# Fitting an antibody to Arabidopsis ATG8h

A lysine sits at the end of a helix in autophagy-related protein 8h (ATG8h) from Arabidopsis thaliana. In the starting design, an antibody Fv, loops from both the heavy and light chains converged on it.

The target sequence: MGIVVKSFKDQFSSDERLKESNNIIAKYPDRIPVIIEKYSNADLPDMEKNKYLVPRDMTVGHFIHMLSKRMQLDPSKALFVFVHNTLPQTASRMDSLYNTFKEEDGFLYMCYSTEKTFG

The starting binder: VH: QVQLVESGGGVVRPGRSLRLSCAASGFTFSSYKMNWVRQAPGKGLEWVAYITPGGSVAYYRDSVKGRFTISRDDSKNTLYLQMNSLRTEDTAVYYCARHSDDPMAWFNYGIRLDVWGLGTTVTVSS VL: DIVMTQSPLSLSVTPGEPASISCRSSQSLKTLFGINQLDWYLQKPGHSPQLLIYLMSKRFSGVPDRFSGSGSGTEYTLKISRVEAEDVGVYYCMQNYKIKLTFGQGTKLEIK

However believable they look, all structures and binding effects here were computed, not measured. Binder residues are labelled heavy or light, and unlabelled residues belong to the target, including that lysine, K27. Numbering is sequential along each chain.

## Trial 1: light F33->Y

Light F33, in CDR-L1, rested against target I24, I35, K51 and F107. With tyrosine in its place, binding was predicted to go down, so the starting design remained the current lead.

The variant could not be placed reliably on the target. The added hydroxyl may have been unwelcome among mostly nonpolar neighbours.

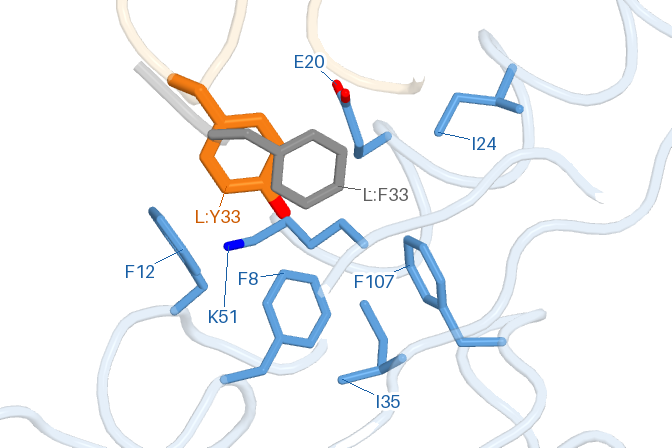
Light F33->Y, with the old side chain gray, the new one orange, and target residues including I24, I35 and F107 blue. The close-ups each come from a single predicted structure, whose polar contacts are dashed; the text follows the consensus of the predictions, so the two can differ.

## Trial 2: heavy F107->Q and G110->V, light L32->D and F33->Y

In CDR-H3, heavy F107 lay against Y52 and heavy G110 grazed Y28. Light L32 touched F8, F12, E16, R17 and E20, beside the light F33 patch. These replacements were likely very detrimental to binding relative to the current lead, and were dropped.

No dependable pose emerged. Putting aspartate near E16 and E20 could have caused repulsion, though its effect was not isolated.

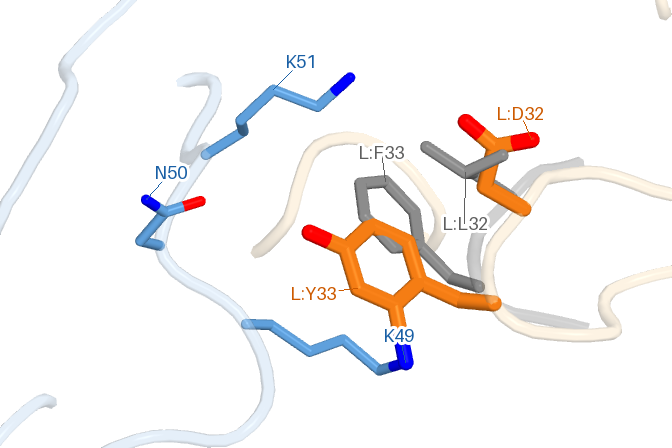
Light F33->Y and L32->D with target K49, N50 and K51, the old binder overlaid on the new pose.

## Trial 3: heavy K33->R and G110->N

Heavy K33, in CDR-H1, only brushed K27 and Y28, while heavy G110 skimmed Y28. For this variant, predicted binding strength grew greatly, making it the current lead.

Heavy R33 packed against Y28 and formed a salt bridge with D30, despite the positive R31 nearby. Heavy N110 still hardly reached Y28. Elsewhere, heavy M104 gained V54 and M58, and light Q37 lost its hydrogen bond to K27. Arginine's longer reach is a plausible explanation, but the replacements were not tested separately.

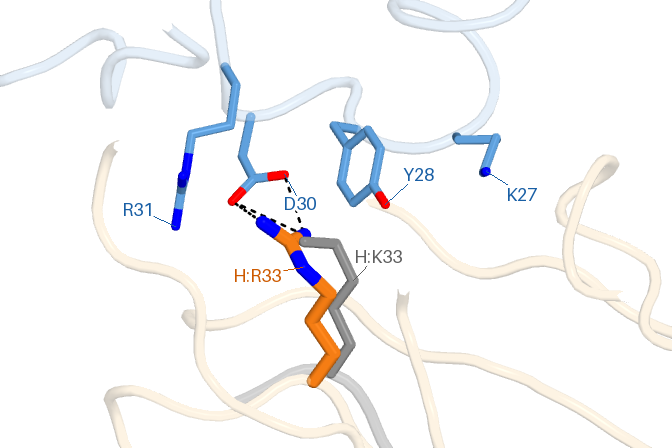
Heavy K33->R with target K27, Y28, D30 and R31.

## Trial 4: heavy W106->L and N108->G

Heavy W106, in CDR-H3, contacted target I24, P33, I35, K51, Y52, L53 and F107, while heavy N108 grazed K49. Given both replacements, the variant was expected to roughly equal the current lead in binding, and was not kept.

Leucine covered less surface but retained a backbone hydrogen bond with K51. New packing by heavy Y109 against I24 and K27 may have compensated.

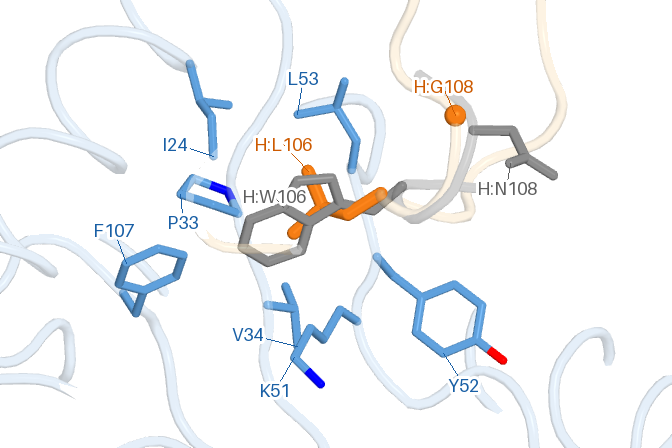
Heavy W106->L and N108->G with target I24, K51, Y52 and L53.

## Trial 5: heavy I111->Y

Heavy I111, in CDR-H3, leaned on Y28. When it became tyrosine, the computed result was a probable impairment of binding, so isoleucine stayed.

Tyrosine kept the Y28 contact and hydrogen-bonded to R31, but heavy M104 lost V54 and M58. Accommodating the larger ring may have cost more than the new bond supplied.

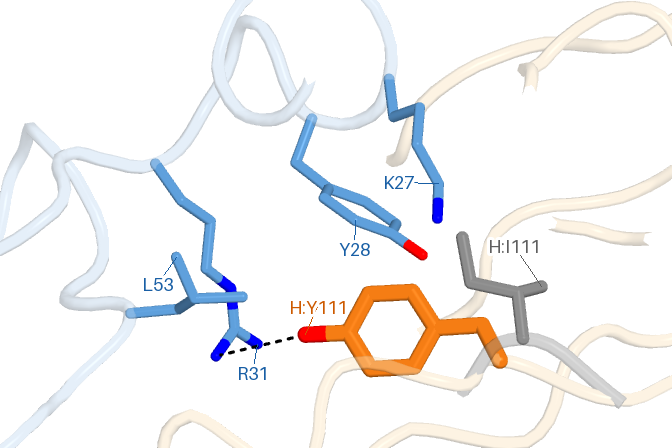
Heavy I111->Y with target Y28 and R31.

## Trial 6: heavy S56->L and W106->L, light K98->Y

Heavy S56, in CDR-H2, had no stable contact, heavy W106 covered the patch around K51, and light K98, in CDR-L3, brushed N23 and K27. With these replacements applied, binding was predicted to fall, and the current lead stood.

Heavy L106 touched only K49 and Y52, without the backbone bond to K51, and the other new residues added no contacts. That loss may have mattered, but the same leucine had been tolerated in trial 4.

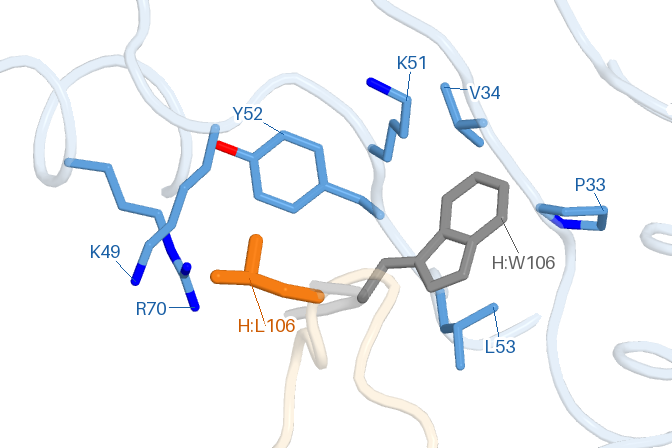
Heavy W106->L with target K49, K51, Y52 and L53.

## Trial 7: heavy A105->P and F107->S, light N96->D and Y97->R

Heavy A105 skimmed K51 and Y52, and heavy F107 rested on K51. In CDR-L3, light N96 and Y97 made backbone hydrogen bonds to K27, the latter also to N23. The set was predicted to be beneficial for binding and became the current lead.

Heavy P105 nestled against Y52, V54, M58, F63 and M66, while heavy S107 met K49 and Y52. Light D96 formed a salt bridge with K27, and light R97 with E20. Nonpolar packing and matched charges could both have contributed.

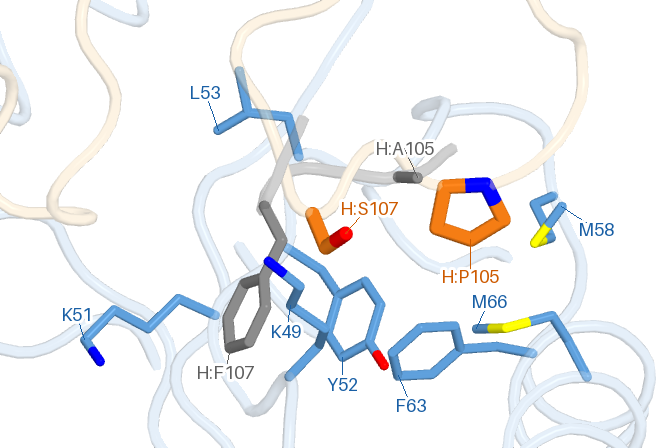
Heavy A105->P and F107->S with target K49, Y52, M58 and F63, the old binder overlaid on the new pose.

## Trial 8: heavy D101->P and S107->N, light I99->V

Heavy D101, in CDR-H3, had a salt bridge with R31, heavy S107 touched K49 and Y52, and light I99 lay on A26 and K27. For this variant, modelled binding strength held about steady, leaving the current lead in place.

Proline gave up the salt bridge and valine lost A26. New hydrogen bonds, from heavy N107 to K49 and heavy N108 to R31, perhaps offset those losses.

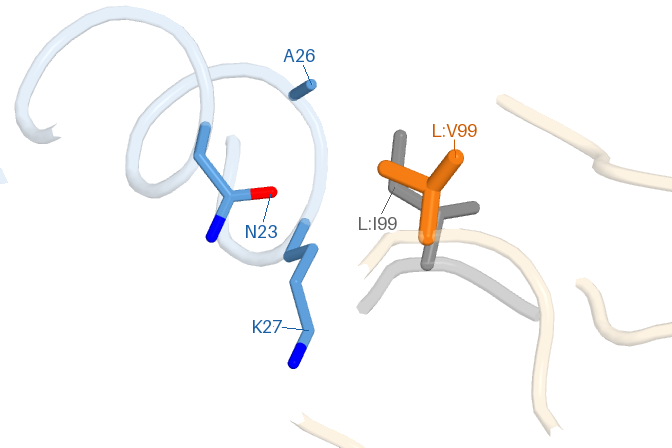
Light I99->V with target N23, A26 and K27.

## Trial 9: heavy W106->L and I111->L, light I99->T

Heavy W106 now lay against Y28, R31 and L53. Heavy I111 touched Y28, and light I99 touched A26 and K27. What followed from replacing them was a predicted enhancement of binding, and a new current lead.

Heavy L106 occupied the patch formed by Y52, V54, M58, F63 and M66, and heavy N108 hydrogen-bonded to the K51 backbone. Heavy L111 and light T99 kept their predecessors' partners. Unlike in trials 4 and 6, heavy L106 had a proline before it, which may have steered it toward this greasy surface, though the accompanying replacements could share the credit.

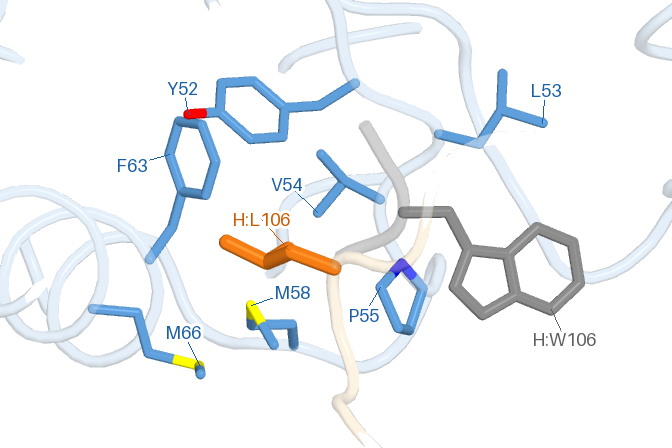
Heavy W106->L with target Y52, V54, M58, F63 and M66.

## Trial 10: heavy L106->Y and N108->D

Heavy L106 filled that nonpolar patch, while heavy N108 touched Y52 and bonded to the K51 backbone. Given these replacements, the variant was expected to bind about as well as the current lead, which was retained.

Tyrosine shifted to Y28, R31 and L53, and aspartate formed a salt bridge with K49. The loop apparently traded one workable arrangement for another.

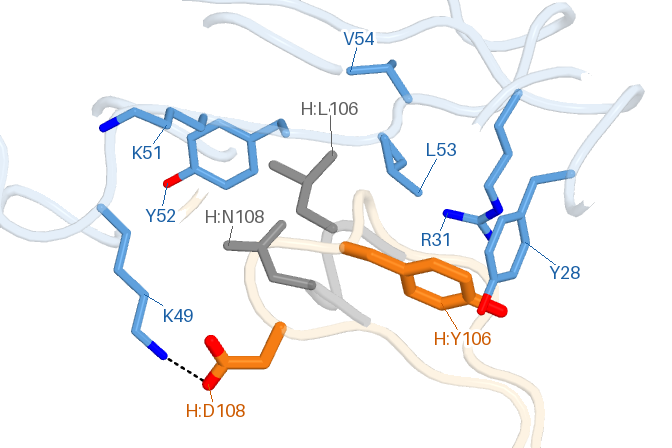
Heavy L106->Y and N108->D with target Y28, R31, K49 and L53.

## Trial 11: heavy N108->G and L111->S

Heavy N108 engaged K51 and Y52, and heavy L111 pressed on Y28. With both made smaller, binding was predicted to stay roughly flat, and neither replacement was kept.

Serine scarcely reached Y28, but glycine made a backbone hydrogen bond to it, and heavy L106 paired its backbone with that of L53. Main-chain bonds may have covered for the missing side chains.

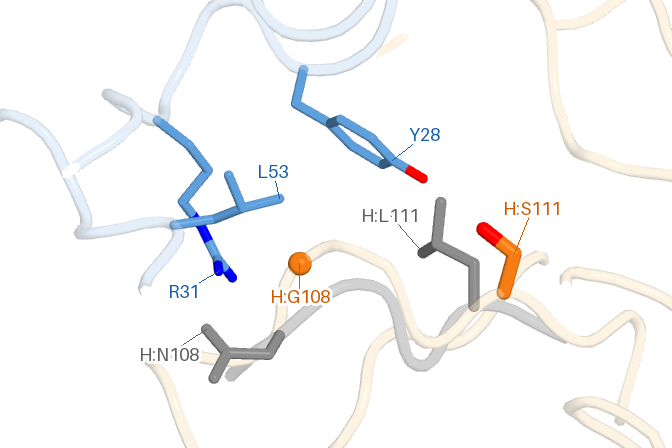
Heavy N108->G and L111->S with target Y28, R31 and L53, the old binder overlaid on the new pose.

## Trial 12: heavy M104->D

Heavy M104, in CDR-H3, now made only glancing contact with M66 and R70. Aspartate was predicted to be slightly beneficial for binding, and entered the current lead.

Heavy D104 formed a salt bridge with R70. Exchanging a loosely engaged methionine for a complementary charge probably explains the small gain.

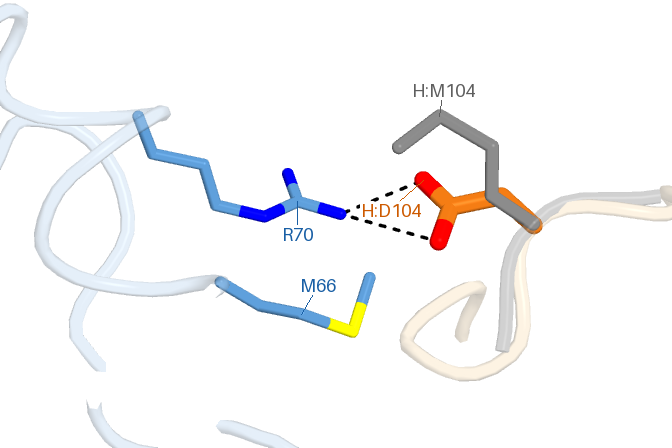
Heavy M104->D with target M66 and R70.

## Trial 13: heavy P105->W, N108->W and L111->I, light T31->K

Heavy P105 touched R31, M58 and M66, and heavy N108 hydrogen-bonded to the backbones of K51 and L53. Heavy L111 met Y28, while light T31, in CDR-L1, grazed E20. For this variant, computed binding strength shrank sharply, and it was discarded.

Both tryptophans found packing partners, but heavy W108 lacked those hydrogen bonds, and heavy L106 lost K49 and V54. Contacts at the other replaced positions changed little. The bulky rings may together have distorted the loop's fit.

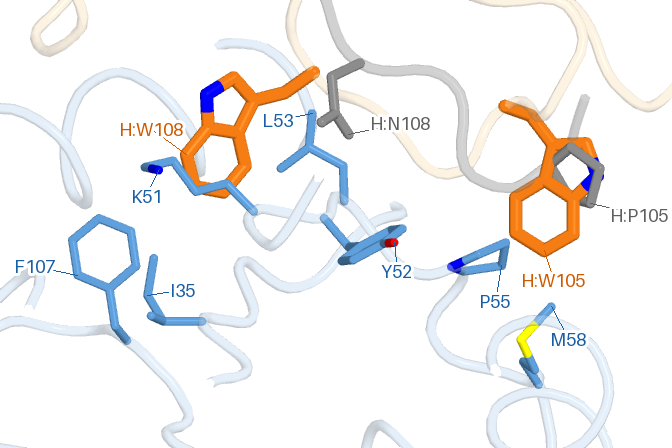
Heavy N108->W and P105->W with target K51, L53, P55 and M58.

## Trial 14: heavy V57->A and A58->K

In CDR-H2, heavy V57 rested on P29, and heavy A58 had no lasting contact. Replacing them had essentially no net effect on predicted binding, so the current lead stayed.

Alanine still reached P29 and lysine found no partner, suggesting that this edge asked little of either side chain.

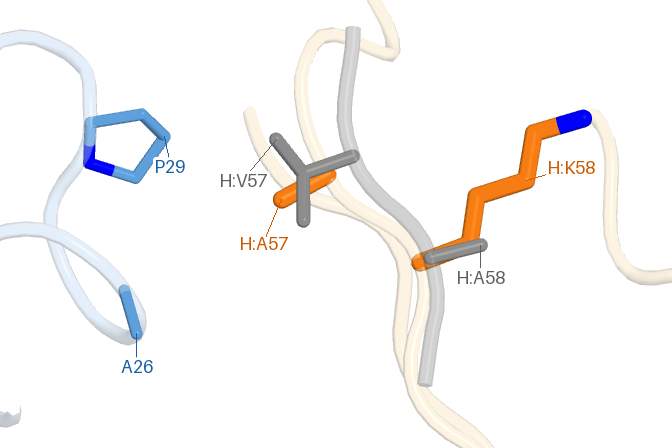
Heavy V57->A and A58->K with target A26 and P29.

## Trial 15: heavy S56->H and S107->Q, light R97->V

Heavy S56 brushed P29, heavy S107 made a backbone hydrogen bond to R31, and light R97 paired with E20. Given these replacements, the variant was expected to fall short of the current lead in binding, and was set aside.

Histidine made no stable contact, and glutamine preserved the R31 bond. Valine kept a backbone bond to N23 but lost the E20 salt bridge, the likeliest cause, although not an isolated one.

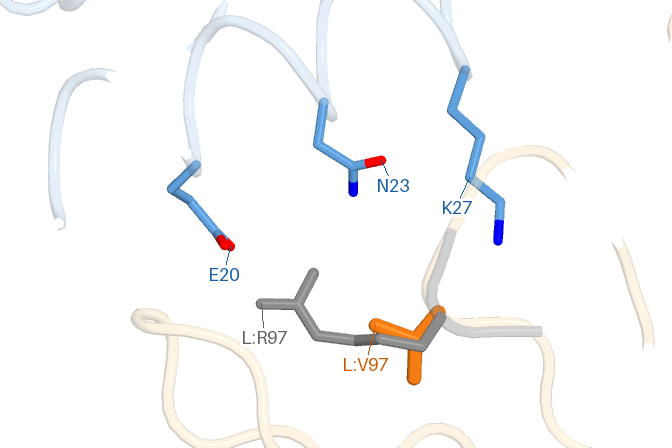
Light R97->V with target E20, N23 and K27.

## Trial 16: heavy V57->A and S107->N, light K98->Y

Heavy V57 touched P29, while heavy S107 and light K98 made backbone hydrogen bonds to R31 and K27, respectively. With these replacements applied, binding was predicted to stay about level, and the current lead was unchanged.

Alanine's contact became faint, asparagine bonded to R70 instead of R31, and tyrosine added packing on N23 while keeping the K27 bond. Small gains and losses seemingly cancelled.

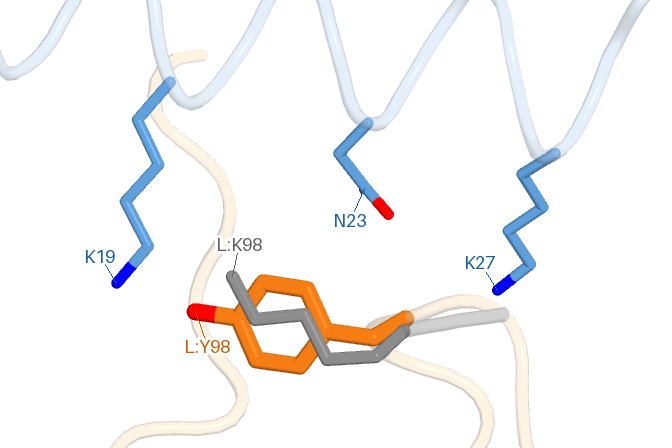
Light K98->Y with target K19, N23 and K27.

## Trial 17: heavy T52->V and V57->I, light F33->D

Heavy T52 and V57 both met P29 from CDR-H2, and light F33 sat among target I35, K51, Y52, L53 and F107. The set was predicted to be detrimental to binding relative to the current lead, and was not adopted.

Both heavy replacements still touched P29. Light D33 gained a salt bridge with K51 but gave up the nonpolar contacts and approached the negative E20. The charge pair probably could not repay the loss of the ring.

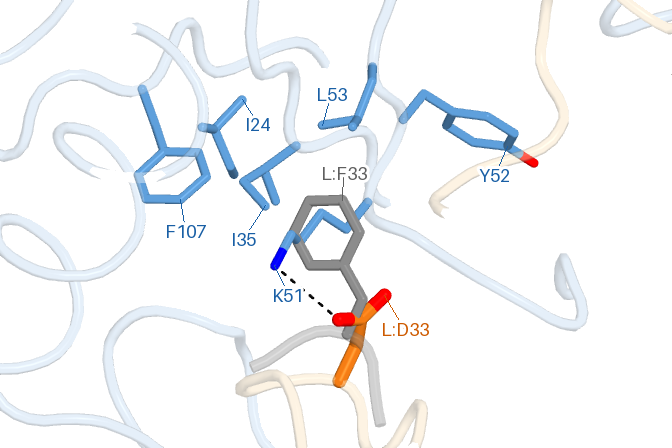
Light F33->D with target I35, K51, Y52, L53 and F107.

## What ATG8h wants from a binder

The best design came from trial 12 and was predicted to bind far better than the start. It carried heavy K33->R, M104->D, A105->P, W106->L, F107->S, G110->N and I111->L, with light N96->D, Y97->R and I99->T.

The final binder: VH: QVQLVESGGGVVRPGRSLRLSCAASGFTFSSYRMNWVRQAPGKGLEWVAYITPGGSVAYYRDSVKGRFTISRDDSKNTLYLQMNSLRTEDTAVYYCARHSDDPDPLSNYNLRLDVWGLGTTVTVSS VL: DIVMTQSPLSLSVTPGEPASISCRSSQSLKTLFGINQLDWYLQKPGHSPQLLIYLMSKRFSGVPDRFSGSGSGTEYTLKISRVEAEDVGVYYCMQDRKTKLTFGQGTKLEIK

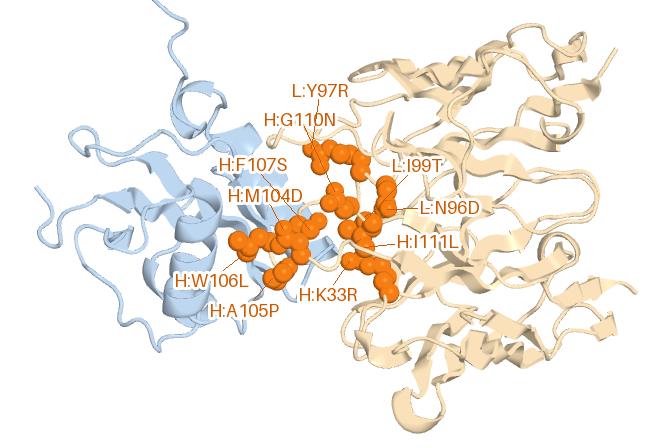
The final complex, with the target pale blue, the binder pale orange, and side chains that differ from the start as orange spheres.

The predictions favor nonpolar side chains on the target's greasy surfaces: light L32 beside F8 and F12, light F33 against I35 and L53, and heavy P105 and L106 around M58 and M66. Nearby, they favor complementary charges, with light D96 facing K27, light R97 facing E20 and heavy D104 facing R70, along with heavy R33 reaching the K27 backbone. Of the retained replacements, only heavy M104->D was tested alone.

Heavy positions 57, 107 and 108 appeared tolerant of small or polar alternatives. The predictions argue against tyrosine or aspartate at light 33, and probably against tyrosine at heavy 111. On the weaker evidence of combined replacements, they also discourage an acid at light 32, losing the arginine at light 97, and crowding heavy 105 and 108 with tryptophans.